Researcher: This site on a RidA family protein from Actinomycetes mixes exposed backbone, nonpolar patches and charges of both signs. A binder must replace the water around them with suitable partners, and ours is a 92-residue minibinder.

The target: MPQLSETNPSRGRRRLLGTGEHVAPQHYSPAVQFGELIWTSGQLPVGADGSTPTEFPQQVELTLDNLERTLQACGASLATVIKVTVYLADINDLNALNEVYARRFAPHGAPARTTVQVAAFRGTKRIELDAVAHREAATEDAESIHG

The starting binder: RQRWEITFTYDDDSDDDGEEYEIILIANIDPNEYDPETGLTTYSVFAVVQIINPEDIVIPFRKPMKVEAKNLKEVRQVFKEWAYKVIEEHFQ

Computed backbone of the complex, before any changes:
Amino acid sequence: MPQLSETNPSRGRRRLLGTGEHVAPQHYSPAVQFGELIWTSGQLPVGADGSTPTEFPQQVELTLDNLERTLQACGASLATVIKVTVYLADINDLNALNEVYARRFAPHGAPARTTVQVAAFRGTKRIELDAVAHREAATEDAESIHG
Amino acid sequence: RQRWEITFTYDDDSDDDGEEYEIILIANIDPNEYDPETGLTTYSVFAVVQIINPEDIVIPFRKPMKVEAKNLKEVRQVFKEWAYKVIEEHFQ
């Protein structure tokens, strides 16, 4: 059947996720792809309106939502995360982190994780995290949509 | 749950030395509720178009959709229409 187009000559080159429809990254890329692997930048508990929830569990949820969105833009998902690094403002929030985090990863199996406390975040943020993931495999291809 | 991914090259330069873009269409499809009165299923579709320019920058376009359709073939058509419109508008 059609072995579609393994003609990507950039296989040995990284691909940089852009920040908008027409904007190249300036200081950092939201994610970098190399082969099947994706490295994300730090994800913060910031909504589309720039706000950060007051309560820590809601910050964890939003941060994981932002991670998921970034991964999906790269063809990955929470199901294909390999490693997460979590940065906390207060290590005593670890149990609260684990309640939300475990639930979000339960359908997929937990990836490797490192959690540490850092000295500070800007504003009221209490968590940041980044991830390494791999691209999600397509399910069985019944039909090509190439024209 | 299904996931579709289609990759092709797109030549933006109308002829000469051709700037080649890579386009990746991605969809994650989850069937939700079936309505026996209409015969339609509501599908949650998370659709992505990645346009990769010659400098290896990925420009993503994302659209969460709810699609009421009889089958996955109809869902595929809705997805393709959106995706090709995104591509057309980007290179316009």

Modeller: All structures and binding outcomes here come from prediction, not measurement. Each mutant carries swaps in the binder and is compared with the baseline, the best design so far.

Researcher: What about I24Q/D56Q? I24 grazes target R15 and R135. D56, on the binder's fourth strand, forms a salt bridge with target R13, rests against R15 and pairs backbones with L16.

Modeller: The calculation strongly disfavors it, and no reliable pose emerges. Losing a negative charge beside two arginines may hurt, though either swap could be responsible.

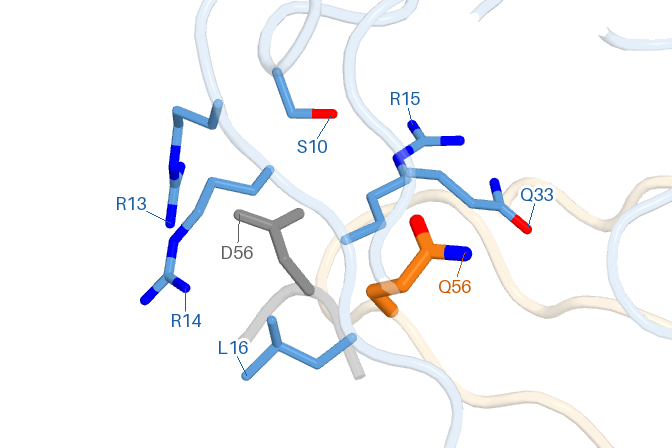
D56Q overlaid on the baseline pose near target R13, R15 and L16, with the old side chain gray, the new one orange and target residues blue. Throughout, dashed lines are the polar contacts of just the one model drawn; a bond that most other predictions lack is treated as absent in the text.

Researcher: And E22A/P54R/K80E? E22, on strand two, bonds to target N8 and R15. Loop residue P54 brushes target R13, and helical K80 has no steady partner.

Modeller: By the model, it is much less likely to bind. Its placement is uncertain, but removing an acid and adding arginine plausibly suits this basic patch poorly.

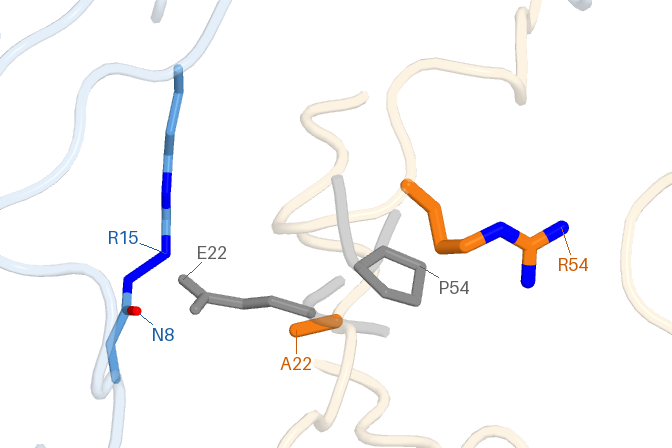
E22A/P54R overlaid on the baseline pose near target N8 and R15.

Researcher: I6M/E22K/D56Y changes both those acids, plus first-strand I6, which lies against target I145.

Modeller: It is heavily disfavored by the calculation, without a dependable pose. Both salt bridges lose their acids, and lysine may repel target R15.

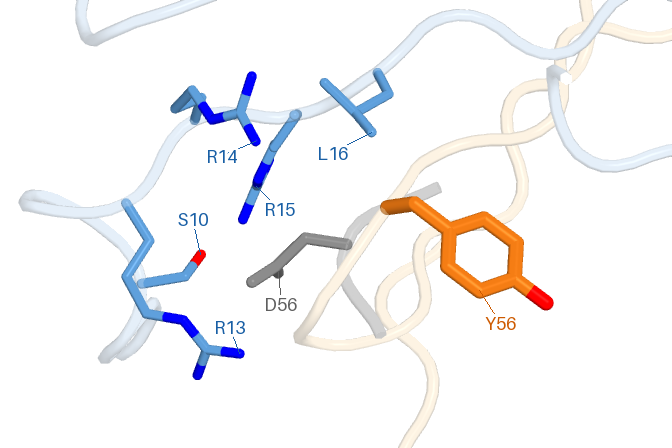
D56Y overlaid on the baseline pose near target R13, R15 and L16.

Researcher: What of R3L/I57Y? R3 hydrogen-bonds to target G75, E136 and T139, while I57 skims target L16, G18 and P25.

Modeller: The model makes binding less likely. Y57 settles against target L16 and P25, but L3 keeps only its packing on E136. The lost hydrogen bonds probably outweigh the added packing.

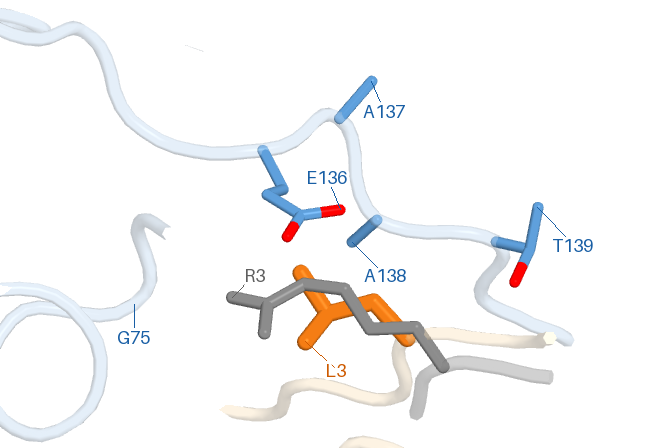
R3L near target G75, E136 and T139.

Researcher: In R1I/D56Y/V58L, D56 changes again. R1 barely reaches target E136, and V58 pairs backbones with target L16 and G18 while touching L16 and L17.

Modeller: Binding becomes far less likely in the model, with no trustworthy pose. Altering two residues along that paired strand may unsettle it.

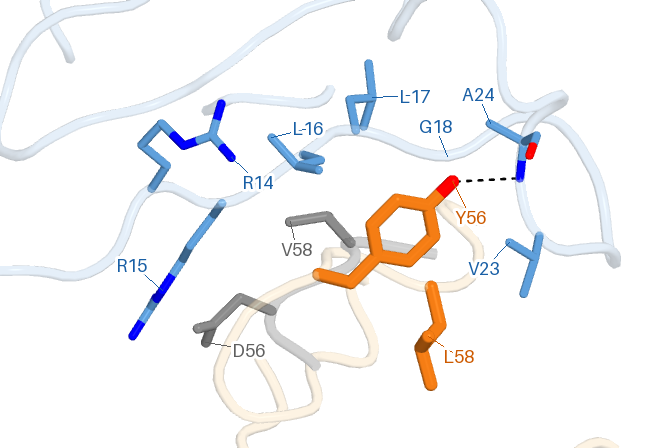
V58L and D56Y near target R15, L16, L17 and G18.

Researcher: How about F8Y/T9S/P60A? F8 has no steady contact, T9 grazes target T7, and P60 rests on target L17 and A73.

Modeller: The calculation favors it, so it becomes the baseline. Y8 lies along target L4, S5 and E6, binder S9 and T7 pair backbones with target S5 and T7, and A60 still touches A73. The first strand's new pairing may explain the gain, though no single swap can be credited.

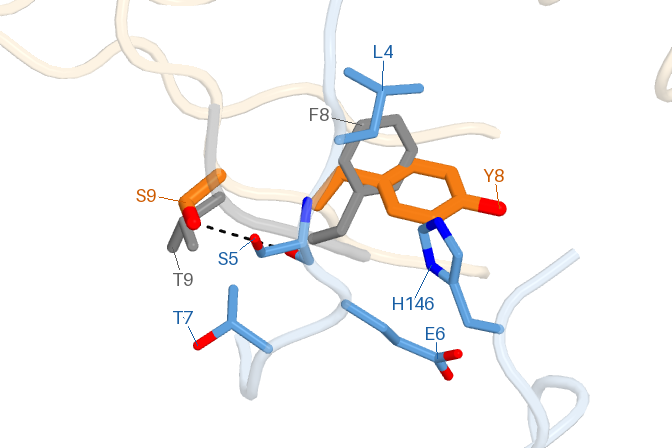
F8Y/T9S near target L4, S5, E6 and T7.

Researcher: Then E22V/I52D? E22 now bonds to target S10 and R15, and third-strand I52 leans on R15.

Modeller: It is sharply disfavored by the calculation. D52 forms salt bridges with target R11 and R14, but V22 only brushes R11, and binder D56 loses target R13. New ion pairs apparently do not replace the old arrangement.

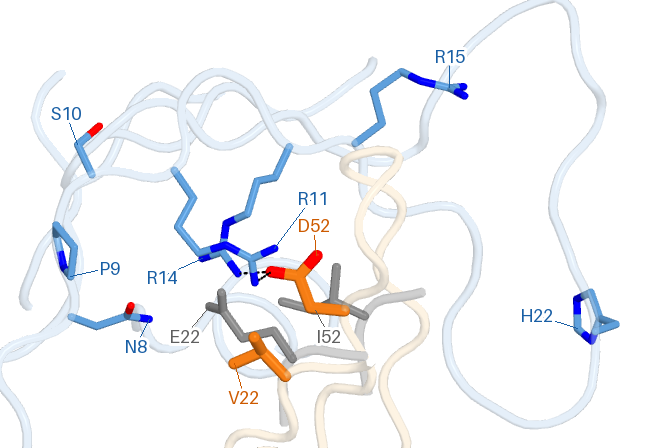
E22V/I52D near target S10, R11, R14 and R15.

Researcher: I23V/I52L changes that same I52, along with I23, which skims target L4.

Modeller: This one is less likely to bind, by the model. V23 has no steady contact, and L52 touches target R13 and R15. Binder Q50 loses its hydrogen bond to target Q33, so small shape changes may disturb neighbors.

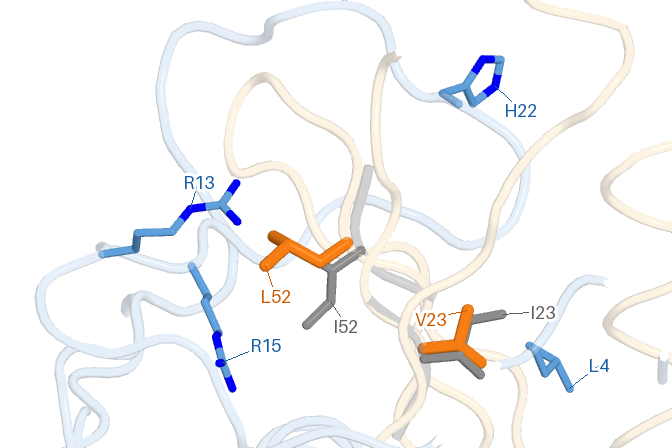
I52L and I23V near target L4, R13 and R15.

Researcher: What happens with I24M/V58E? I24 grazes target R135, and V58 sits against target L16 and L17.

Modeller: The calculation weighs heavily against it and finds no convincing pose. Burying a charge against leucines is a plausible cost.

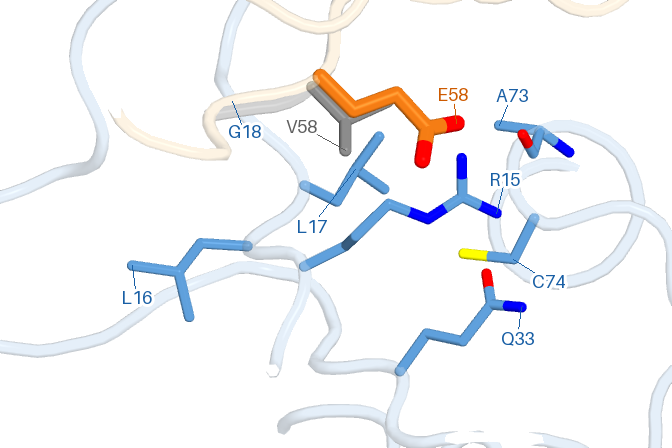
V58E near target L16, L17 and G18.

Researcher: And E22W/I23L, replacing the partner of target S10 and R15 and the light contact with target L4?

Modeller: It is disfavored by the calculation. W22 rests on target T7, and L23 still barely meets L4. Ring packing seems an incomplete substitute for the acid's polar bonds.

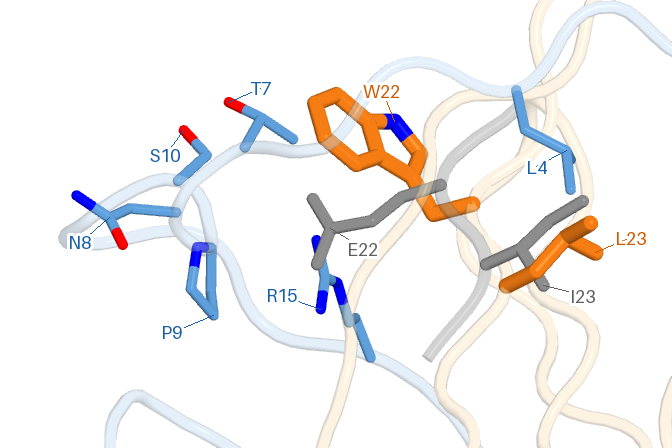
E22W/I23L near target L4, T7, S10 and R15.

Researcher: E22K/P54L/I57N changes that acid too. P54 brushes target R13, and I57 nestles against target L16 and A24.

Modeller: The model rates binding much less likely and cannot place the binder with confidence. Charge reversal and lost nonpolar packing could both contribute.

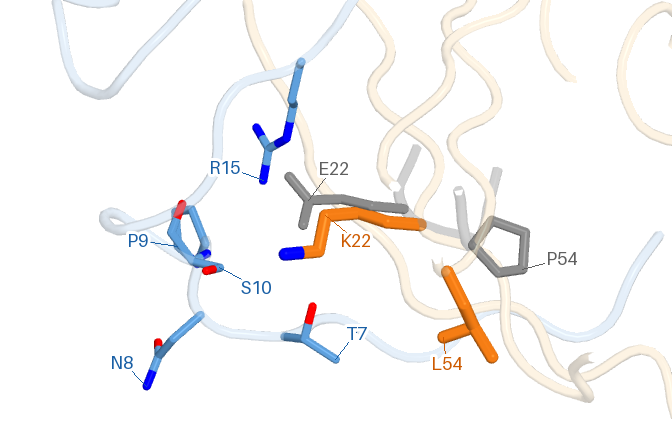
E22K and P54L near target S10 and R15.

Researcher: What about D30E/R62M? D30 has no steady contact. R62, on strand four, touches target R69 and A73, putting two positive charges together.

Modeller: It is more likely to bind, by the model, and takes over as baseline. M62 lies against target T19, R69, Q72 and A73, while E30 has no steady partner. Relief of repulsion is the likely reason, though the swaps are not separated. Binder E22 and D56 also shift toward target R14.

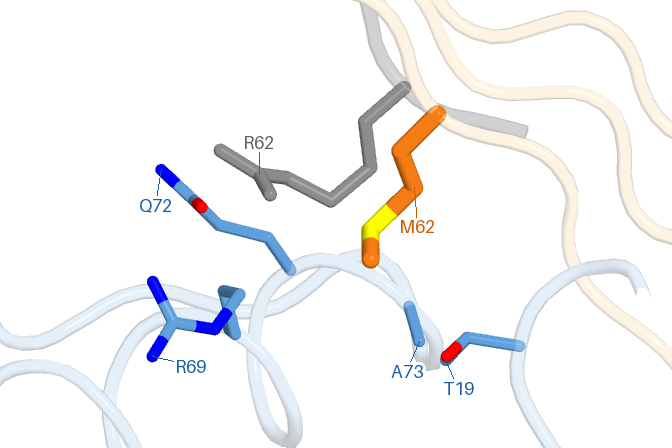
R62M near target T19, R69, Q72 and A73.

Researcher: Now R1L/V48L/A60F. R1 skims target T139, and V48 skims Q72 and A73. A60 touches target A73 and pairs backbones with G18 and G20.

Modeller: The calculation strongly disfavors it, leaving no reliable pose. Two larger side chains may crowd target A73.

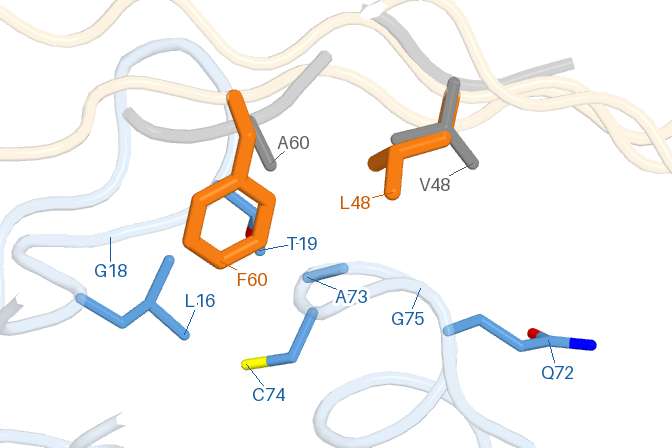
A60F and V48L overlaid on the baseline pose near target G18, Q72 and A73.

Researcher: How does E5N/D56I fare? E5 forms a salt bridge with target R135. D56 currently touches target R14 and pairs backbones with R15.

Modeller: By the model, binding is far less likely. I56 keeps both contacts, while N5 trades the salt bridge for target E136's backbone and A138. Binder R3 loses backbone bonds to target G75 and E136. Removing two acids near arginines may be the cost.

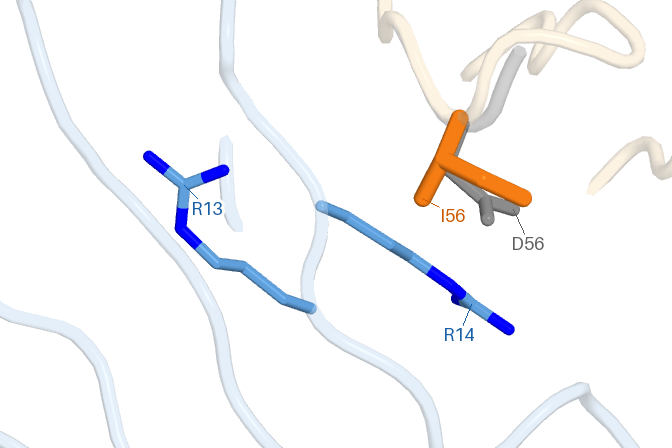
D56I near target R13 and R14.

Researcher: And I6K/D11I? I6 rests on target E6, and D11 pairs backbones with target Q3.

Modeller: This mutant is favored by the calculation and becomes the baseline. K6 forms a salt bridge with target E6, I11 has no steady contact, and binder E22 regains target R15. The new charge pairing probably helps, though D11I may contribute.

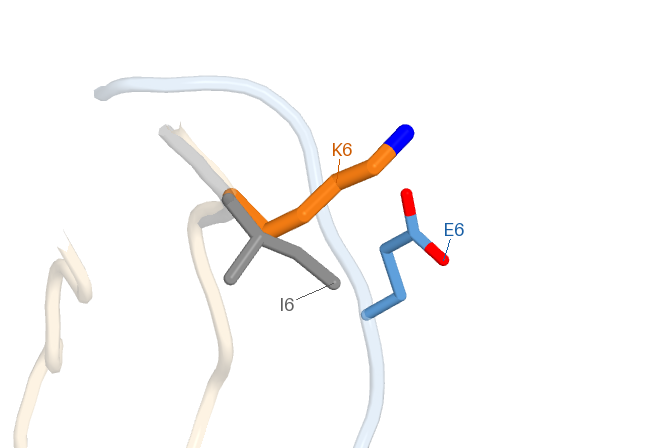
I6K beside target E6.

Researcher: What of I26Y/I87V? Second-strand I26 grazes target G75 and R135, and helical I87 touches target P2.

Modeller: Binding is about as likely as before in the model, so the baseline stays. Y26 hydrogen-bonds to the backbone of target Q72, A73 and G75, and V87 keeps P2. Losses at target H22 and M1 may offset the gains.

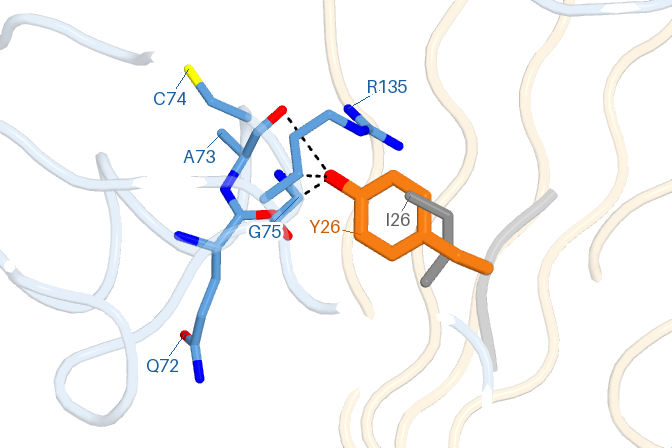
I26Y near target Q72, A73 and G75.

Researcher: Y8N/F46V replaces two rings. Y8 covers target L4, S5 and E6, and third-strand F46 meets target Q72.

Modeller: It is disfavored by a wide margin in the calculation. N8 keeps only target L4, while V46 still reaches Q72. Smaller side chains presumably bury less surface.

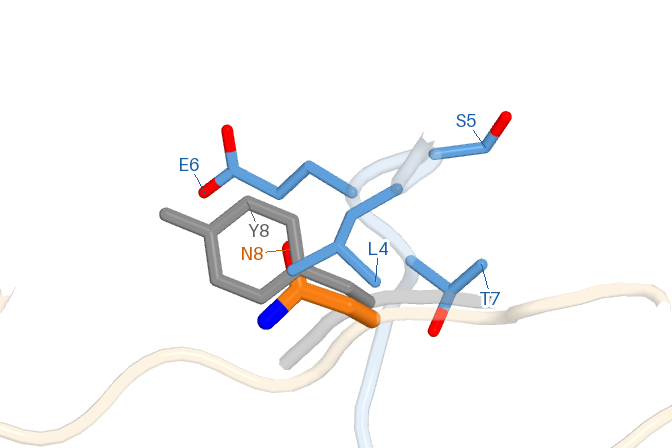
Y8N near target L4, S5 and E6.

Researcher: And R1V/R3M/Q50M? Both arginines now form salt bridges with target E136, R3 retains its hydrogen bonds, and Q50 bonds to target Q33 and A73's backbone.

Modeller: The model makes it much less likely to bind, with no credible pose. None of the replacement side chains can supply those polar bonds, which may explain it.

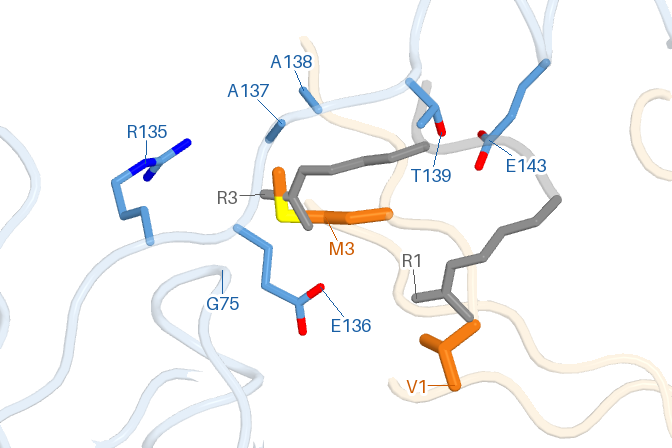
R3M and R1V near target G75, E136 and T139.

Researcher: Which design is best overall?

Modeller: The one carrying I6K/F8Y/T9S/D11I/D30E/P60A/R62M. The calculation favors it far above the start and gives a confident interface.

Its sequence: RQRWEKTYSYIDDSDDDGEEYEIILIANIEPNEYDPETGLTTYSVFAVVQIINPEDIVIAFMKPMKVEAKNLKEVRQVFKEWAYKVIEEHFQ

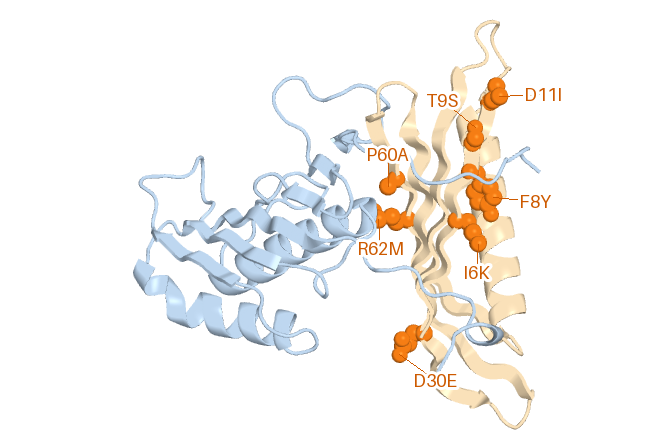
The final complex, with the target pale blue, the binder pale orange and side chains that differ from the start as orange spheres.

Researcher: So what does this target want?

Modeller: The predictions favor two paired strands, with binder positions 7 and 9 along target T7 and S5, and 56 and 58 along target L16 and G18. They favor binder acids at 22 and 56 facing target R13 and R15, and at 5 facing R135. Positive side chains suit 1 and 3 near target E136, and 6 near E6.

For packing, they favor binder aromatics at 8 and 46, branched nonpolar residues at 52, 57 and 58, a small residue at 60 and a neutral one at 62. Q50 supplies hydrogen bonds. They suggest avoiding positive charge near the target's arginines, charge against its L16 and L17, and crowding beside its A73. Since every mutant combines swaps, each preference remains an inference.